How does an antibody grip the side of a helical bundle, where greasy side chains lie right beside charged ones? It has to cover isoleucines, a leucine and a tyrosine while leaving the neighbouring glutamates with water or a polar partner. Our target is a four-helix bundle protein from Salinivibrio.

The target sequence: MRFKKLKVWQSACRLSCDIYKTMRTCNDYGFKDQITRSGLSIPSNIAEGEERESVKDQLRFLNIAKSSTAELITQIYIGIEIGYIEKTAGLSWINDAETIAASIGRLSKTKQTRINEDPADYMHPDN

The starting antibody Fv: VH: EVQLVQSGAEVKKPGESLKISCKGSGYNVNAKLMGWVRQMPGKGLEWMGVIFPGNSFKRYSPSFQGQVTISADKSISTAYLQWSSLKASDTAMYYCARAMPSVKKDVLFLYPDVWGKGTTVTVSS VL: QSVLTQPPSASGTPGQRVTISCSGSSSNIGATYVYWYQQLPGTAPKLFIYRNNQRSSGVPDRFSGSKSGTSASLAISGLRSEDEADYYCAAWDDSLRAEVFGTGTKVTVL

In silico complex, binder last:
């Protein structure tokens, strides 16, 4: 499967794993559930998008992955502020997440170029 | 499309209480930070504080600590700014704005990216 | 209170270049990124420049930002009548743990 060769997918997997390992000892189960879900959603949606037939669907899943990355960054910020995440580790994760978001943006731009090369008859969102 | 819809203009007298609102749409409001900014008539912008509606974490700018209350109702994607006793000096435009976290080296910070249209508050006797 | 200093006004004729300075300290501009906001008369501020020199989506490339030490600058080349607005710099202040804004600069197109 071609998504396994994407550096952005590999980096998102590593970040998700690091979050799971670190949050293992967190006793706030609501926070733990939310941050691990956000972290896992990034590589999951990158992979799902790469397996879609239409470029429009691929872009939709990449947009979800990018949105999950922004949610994760906010959750890490909160985790640092309330003392659940050690600051050095949290800052490293935010840097990784920002790099992942930029990579998702570049990938989306490449796929958007392919849409612009096709005829202009896209399926309408409300049909 | 990300939108922040603020409650309507308010005309109040000194000593009265007031609660103004900011409702977000087009994004997951409970997963992002919401800030408040004051602009006094003819003056510049002043950061008041921020809230995370998801768990009600908040942080006030030092100048506004104890002067106002920031709160949220996550069930309706809404943040609030509240005064228990208004003063004439509270006359201003109040903006809500989505606050985005970022990092540079070892500094963790926020910046506003999307703004509401503002709520005018007039306090006069 | 504002801790970033800007000139109160700047002006030019159409097509000219206008620059707006923003002076801060080591705890704000010196420590973090600078952001610029445009406020058209009677409207909310809009993010124009982020991370010192990156343009927001839809902002013309005649707007450019720069930063050096504890100071920053916004330049508007090819000045147009629609550029008439108030411009605010902003940065996070790490000692205050808060965003700080500049005093604002009113740009007038003559």
């Amino acid at each position: 499967m071609r998504f396994k060769k994407l550096k952005v997918w590999q980096s998102a997997c590593r970040l998700s794993c690091d979050i799971y390992k670190t949050m293992r000892t967190c006793n706030d189960y609501g926070f733990k559930d939310q941050i691990t879900r956000s972290g896992l959603s990034i590589p999951s949606n990158i992979a799902e998008g790469e397996e879609r037939e239409s470029v429009k669907d691929q872009l939709r899943f990449l947009n979800i992955a990018k949105s999950s990355t922004a949610e994760l960054i906010t959750q890490i910020y909160i985790g640092i502020e309330i003392g659940y995440i050690e600051k050095t580790a949290g800052l490293s994760w935010i840097n990784d997440a920002e790099t992942i978001a930029a990579s998702i943006g570049r990938l989306s731009k490449t796929k958007q170029t392919r849409i612009n090369e096709d005829p202009a008859d896209y399926m309408h969102p409300d049909n | 499309e990300v939108q922040l819809v603020q409650s309507g203009a308010e005309v109040k007298k000194p000593g009265e209480s007031l609660k103004i609102s900011c409702k977000g749409s087009g994004y997951n409001v409970n997963a992002k930070l919401m800030g408040w900014v004051r602009q006094m008539p003819g003056k510049g912008l002043e950061w008041m504080g921020v809230i995370f509606p998801g768990n009600s974490f908040k942080r006030y700018s030092p100048s506004f600590q104890g002067q106002v209350t920031i709160s949220a109702d996550k069930s309706i994607s809404t943040a609030y700014l509240q005064w228990s006793s208004l003063k004439a000096s509270d006359t201003a435009m109040y903006y809500c704005a989505r606050a985005m976290p970022s990092v540079k080296k070892d500094v963790l910070f926020l910046y506003p990216d999307v703004w509401g249209k503002g709520t005018t508050v007039t306090v006069s006797s | 209170q504002s801790v970033l200093t800007q000139p109160p006004s700047a002006s030019g004729t159409p097509g000219q270049r206008v620059t707006i300075s923003c002076s801060g300290s080591s705890s704000n501009i010196g420590a973090t990124y600078v952001y610029w906001y445009q406020q058209l008369p009677g409207t909310a501020p809009k993010l124009f420049i982020y991370r010192n020199n990156q343009r927001s989506s839809g902002v013309p490339d005649r707007f450019s930002g720069s930063k050096s030490g504890t100071s920053a600058s916004l330049a508007i080349s090819g000045l147009r009548s629609e550029d008439e607005a108030d411009y605010y710099c902003a940065a996070w202040d790490d000692s205050l743990r808060a965003e700080v804004f500049g005093t604002g600069t009113k740009v007038t197109v003559l």

Every structure here is a model, and every verdict on binding is a prediction drawn from it, never a measurement. H: and L: mark the antibody's heavy and light chains, each numbered sequentially; residues without a prefix are the target's. Each step modifies the best design so far, the incumbent.

We begin in CDR-H3 with H:L110Y, replacing a leucine that rests against Tyr77. The predicted effect on affinity is strongly detrimental. The model finds no convincing bound arrangement, perhaps because a rigid ring with a hydroxyl cannot fit the leucine's space.

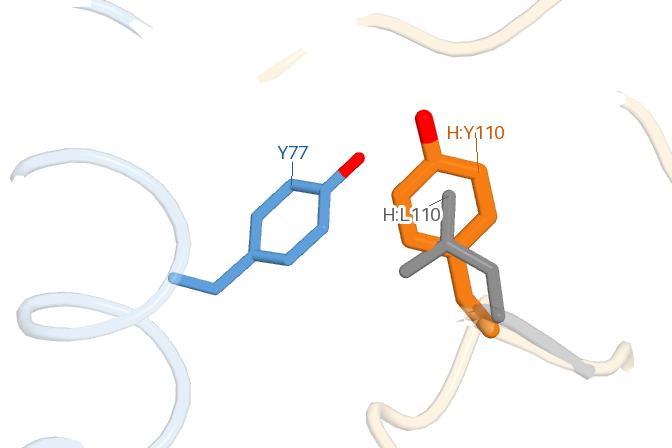
H:L110Y beside Tyr77, laid onto the earlier pose, with the old side chain gray, the new one orange and target residues blue. The close-ups each come from a single predicted structure, whose polar contacts are dashed; only those that persist from model to model count as bonds in the text.

Next we examine H:F52H in CDR-H2, where phenylalanine lies against Thr74 and Ile78. Predicted binding is enhanced, and this becomes the incumbent. Histidine keeps only Ile78, but H:Phe57 gains Tyr77, H:Met100 reaches Ala70 and H:Asn28 leans on Glu71, although L:Arg97 loses its salt bridge to Glu81. The smaller ring may let its neighbours settle closer.

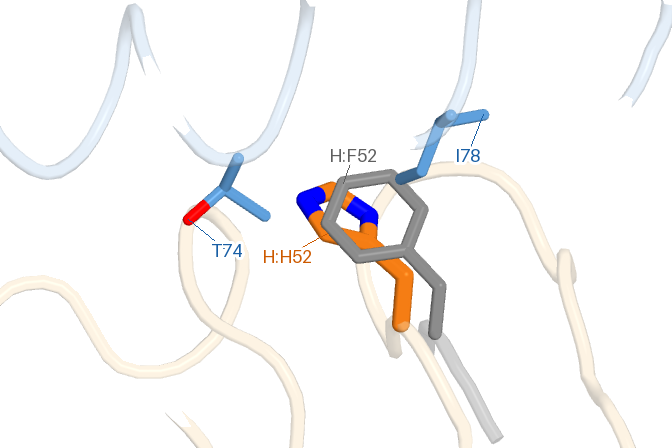
H:F52H with Thr74 and Ile78.

Now we pair H:N28S with H:L110W. The asparagine, in CDR-H1, hydrogen-bonds to Glu71; the leucine touches Tyr77. Carrying both, the antibody is predicted to bind far worse than the incumbent. No reliable pose emerges. A second large aromatic at H:110 suggests crowding, though the shorter serine could also contribute.

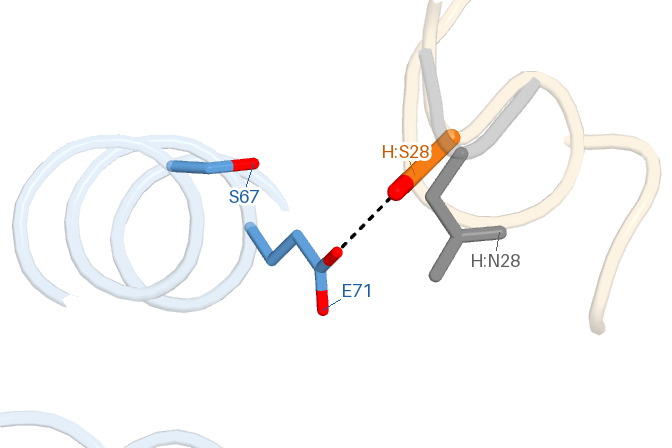
H:N28S with Ser67 and Glu71.

Take H:K32Q with L:R51S. The lysine lies along Ala70 and Glu71, and the CDR-L2 arginine forms a salt bridge with Glu98. This mutant is predicted to be affinity-enhancing, and we carry both substitutions forward. Glutamine hydrogen-bonds to Thr74, serine makes no lasting contact, and L:Arg97 regains Glu81. H:Met100 leaves Ala70, and H:Val103 leaves Asn95. An amide suits a threonine hydroxyl, but we cannot assign the gain to either substitution alone.

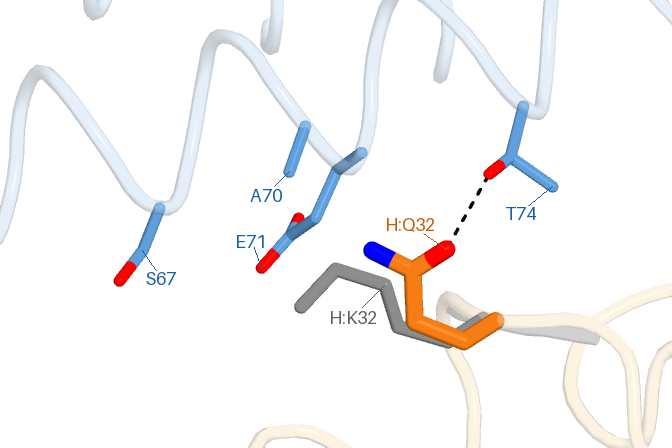
H:K32Q with Ala70, Glu71 and Thr74.

What if we make H:D106E, lengthening a CDR-H3 residue with a backbone hydrogen bond to Lys87? The antibody is expected to bind about equally well, so the incumbent stays. Glutamate only grazes Lys87 and Leu91, suggesting that the bond contributes little.

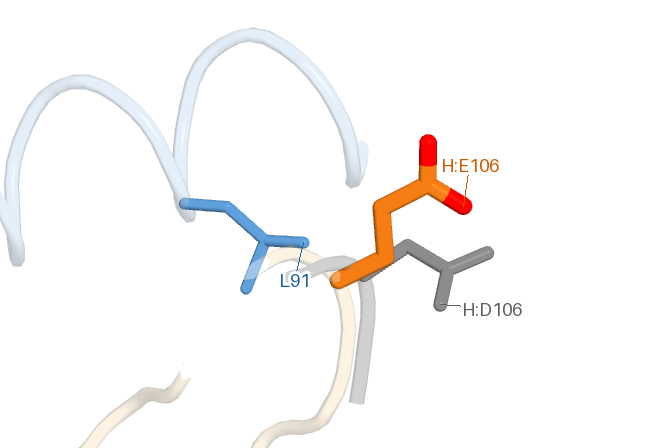
H:D106E near Leu91.

We turn to H:R59K and L:R97K. Both arginines form salt bridges with Glu81, and H:Arg59 also hydrogen-bonds to Tyr77. Effect on affinity: essentially none expected, and neither is kept. H:Lys59 retains the bridge while L:Lys97 has no stable contact. One partner may be enough for Glu81.

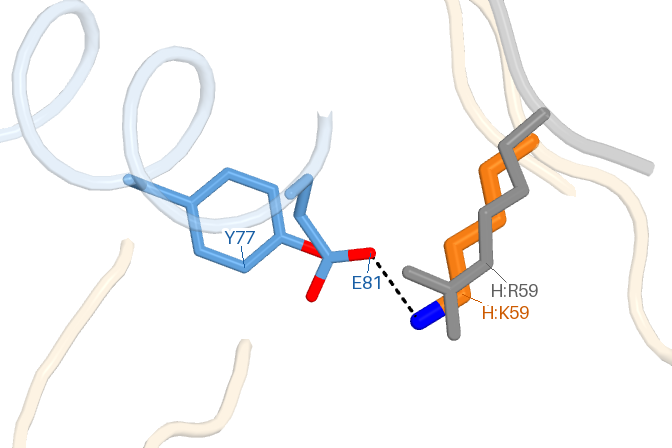
H:R59K with Tyr77 and Glu81.

With H:D106N we revisit the aspartate bonded to Lys87. Predicted binding is about unaffected, and the incumbent stands. The backbone hydrogen bond survives, so the negative charge seems dispensable.

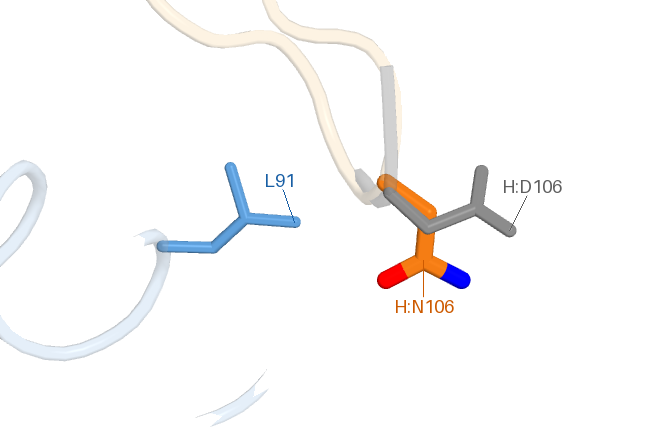
H:D106N near Leu91.

Back in CDR-H2, we combine H:N55T and H:F57Y. The asparagine brushes Ile78, while the phenylalanine covers Tyr77, Ile78, Glu81 and Ile82. This antibody is predicted to bind much like the incumbent, which we keep. Threonine skims Phe31 and Ile78, and H:Gln32 gains a bond to Ala70's backbone. Tyrosine preserves the ring's contacts and hydrogen-bonds to Glu81, but H:Arg59 loses its bridge there, so the changes may cancel.

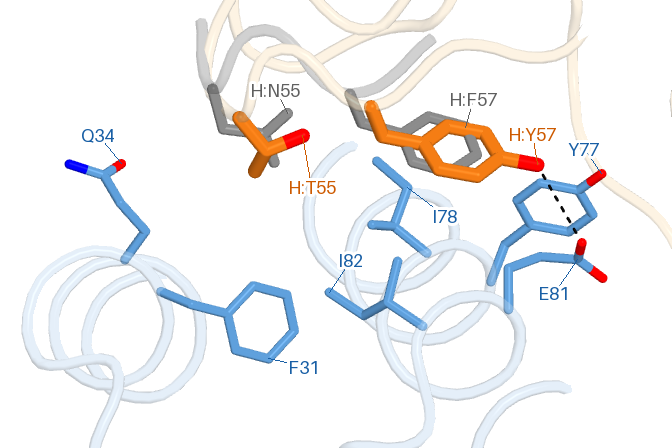
H:F57Y and H:N55T with Phe31, Tyr77, Ile78, Glu81 and Ile82.

Consider H:Q32Y with L:R97K, replacing the partners of Thr74 and Glu81 respectively. The mutant is predicted to be strongly affinity-reducing. It has no dependable pose. Because L:R97K was tolerated in an earlier pair, suspicion falls on the bulky tyrosine.

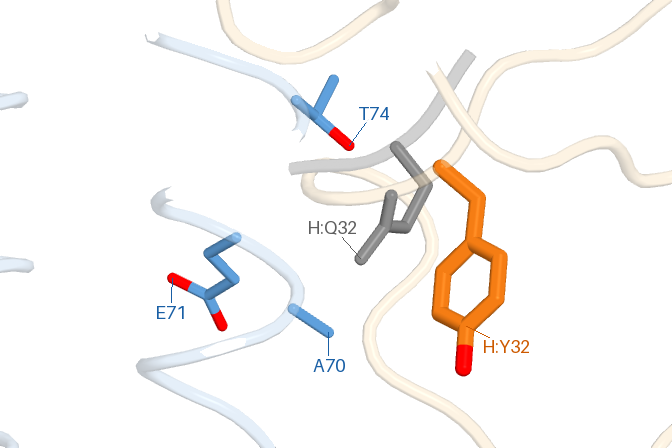
H:Q32Y laid onto the earlier pose, with Ala70, Glu71 and Thr74.

Suppose we make H:P101M, where a CDR-H3 proline nestles against Ile73, Thr74 and Tyr77. The antibody is expected to bind much worse. Methionine reaches Ile94 but gives up Thr74, and H:Val103 loses Leu91. Proline's compact ring probably both fits this spot and shapes the loop.

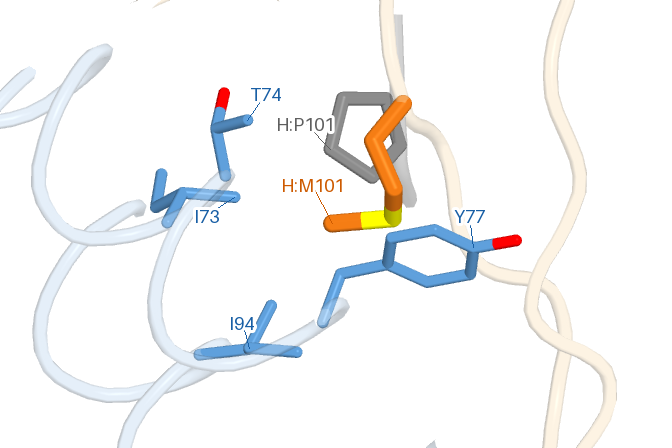
H:P101M with Ile73, Thr74, Tyr77 and Ile94.

Now come H:F57M and H:D106S, replacing the ring over Tyr77 and Ile78 and the aspartate bonded to Lys87. The predicted effect on affinity is severely detrimental. Methionine only skims Tyr77, Ile78 and Ile82, and serine grazes Lys87 and Leu91. Since H:106 has tolerated other substitutions, losing the flat aromatic surface is the likelier cause.

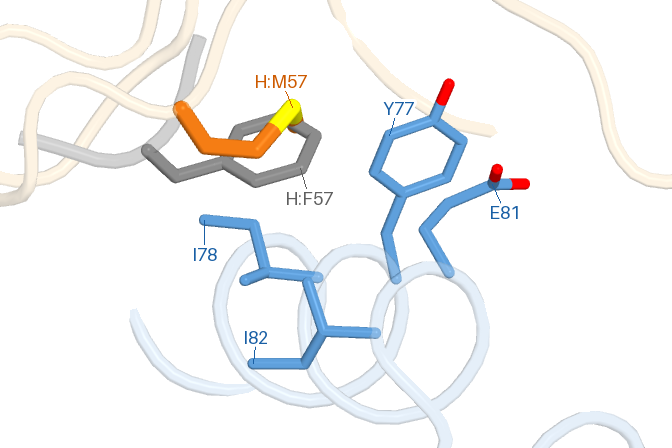
H:F57M with Tyr77, Ile78, Glu81 and Ile82.

Here we examine H:A31V with H:Q32Y in CDR-H1, where alanine touches Glu71 and glutamine bonds to Thr74. Predicted binding is greatly diminished. Valine adds Ala70 and a backbone bond to Thr74, while H:Asn28 gains Ser67 and H:Asn30 gains Glu71. But tyrosine finds no lasting partner, H:Leu33 loses Thr74 and Tyr77, and H:Phe57 loses Tyr77. The added bulk may shift the loop, trading central contacts for peripheral ones.

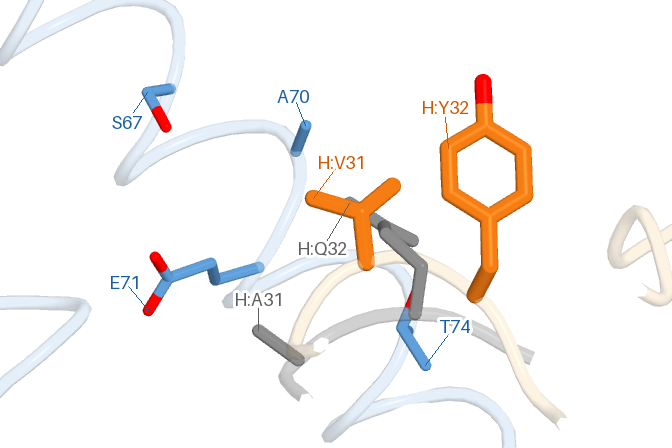
H:A31V and H:Q32Y with Ser67, Ala70, Glu71 and Thr74.

Next, H:F57L and H:P101V replace two rings flanking Tyr77, one also touching Ile78 and the other Thr74. Carrying them, the antibody is predicted to bind far worse than the incumbent. Leucine holds only Ile78 and Ile82, and valine misses Thr74. H:Val103 loses Leu91, and H:Asp106 its bond to Lys87. Either substitution could be responsible; hydrophobicity without the matching shape seems insufficient.

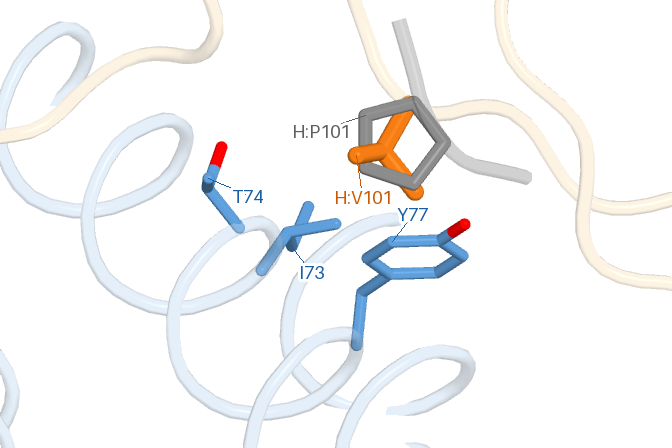
H:P101V with Ile73, Thr74 and Tyr77.

We move to H:R59Q with L:S51R. The arginine engages Tyr77 and Glu81; the serine has no regular partner. The mutant is classed as affinity-enhancing in prediction and becomes the incumbent. Glutamine hydrogen-bonds to both Tyr77 and Glu81, and the restored L:Arg51 bridges to Glu98 again. A neutral amide apparently serves Glu81 well enough, though the two contributions cannot be separated.

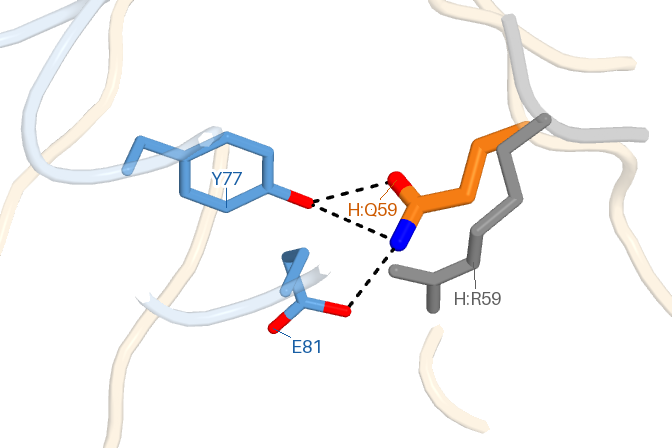
H:R59Q with Tyr77 and Glu81.

What if we make H:A31P and H:P101A, altering the alanine on Glu71 and the proline on Ile73, Thr74 and Tyr77? The antibody is expected to bind much worse. The model cannot place it with confidence. Constraining one loop and loosening another could each disturb the fit.

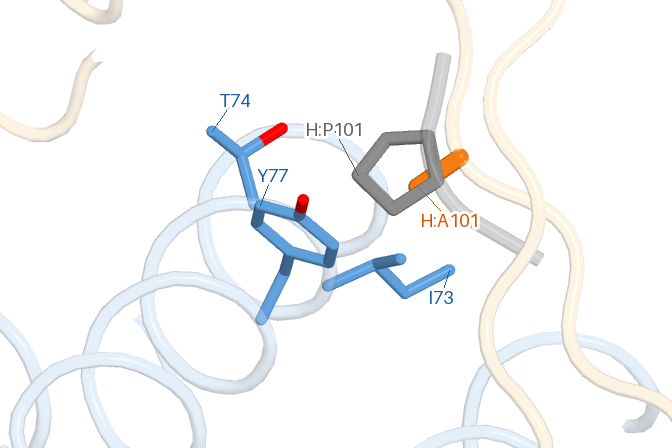
H:P101A laid onto the earlier pose, with Ile73, Thr74 and Tyr77.

We try H:P101M on the current incumbent, whose proline still meets Ile73, Thr74 and Tyr77. The predicted effect on affinity is strongly detrimental. Methionine again exchanges Thr74 for Ile94, reinforcing the inference that proline's shape matters.

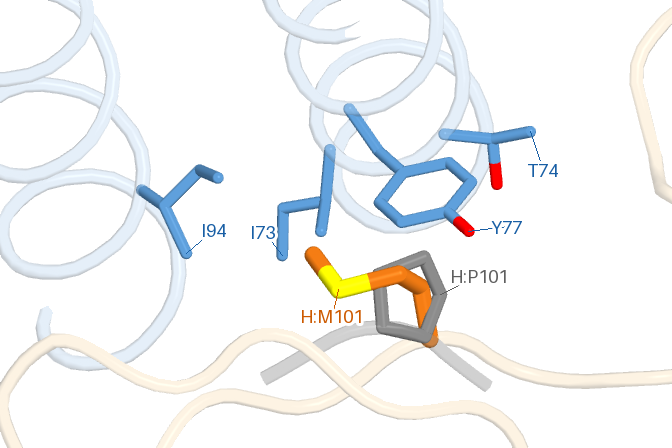
H:P101M with Ile73, Thr74, Tyr77 and Ile94.

Now we examine H:L33I with H:V103A. The leucine sits against Thr74 and Tyr77, the valine against Leu91 and Ile94. Predicted binding is sharply diminished. No trustworthy pose results. Isoleucine branches closer to the backbone and alanine covers less surface, so either might spoil the packing.

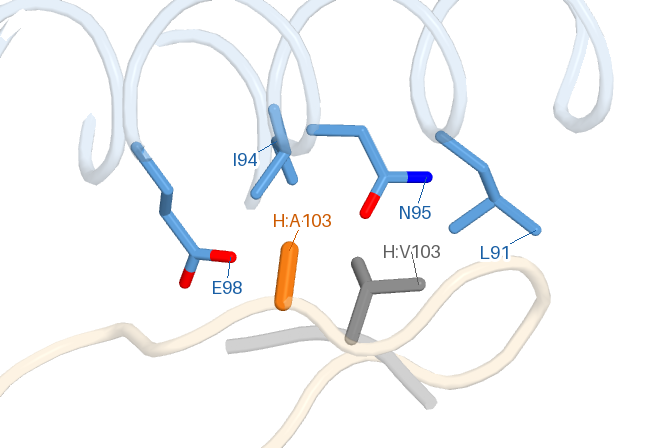
H:V103A laid onto the earlier pose, with Leu91, Ile94, Asn95 and Glu98.

The best design therefore carries H:K32Q, H:F52H and H:R59Q, with L:Arg51 back as it began. Its interface is modelled confidently, and it is predicted to bind far better than the start.

Its sequence: VH: EVQLVQSGAEVKKPGESLKISCKGSGYNVNAQLMGWVRQMPGKGLEWMGVIHPGNSFKQYSPSFQGQVTISADKSISTAYLQWSSLKASDTAMYYCARAMPSVKKDVLFLYPDVWGKGTTVTVSS VL: QSVLTQPPSASGTPGQRVTISCSGSSSNIGATYVYWYQQLPGTAPKLFIYRNNQRSSGVPDRFSGSKSGTSASLAISGLRSEDEADYYCAAWDDSLRAEVFGTGTKVTVL

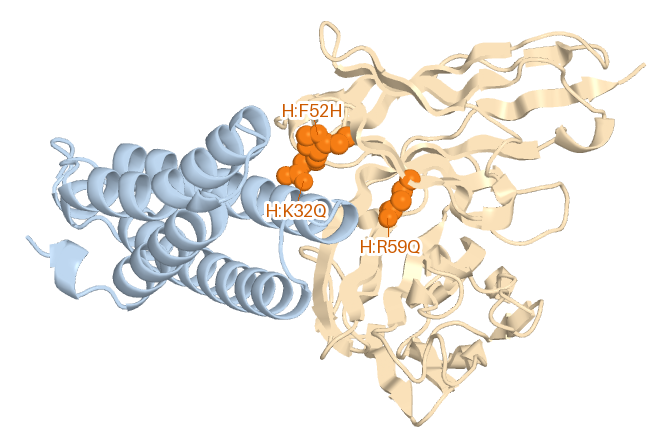
The final complex, target pale blue and antibody pale orange, with side chains that differ from the start as orange spheres.

So what does this target want? The predictions favor a closely fitted hydrophobic centre around Tyr77: proline at H:101, an aromatic ring at H:57, and leucines at H:33 and H:110. H:Val103 and H:Leu108 extend that cover to Leu91, though the valine was changed only in a pair and H:Leu108 never. Beside Ile78, histidine is preferred to phenylalanine at H:52.

Around that centre, the predictions favor polar partners: glutamine at H:32 for Thr74 and at H:59 for Tyr77 and Glu81, with H:Asn28 meeting Glu71, and H:Ser102 and L:Arg51 meeting Glu98. H:106 allows some freedom. Avoid large aromatics at H:110, tyrosine at H:32, aliphatic replacements at H:57 and losing the proline at H:101, remembering that several of these warnings rest on paired substitutions.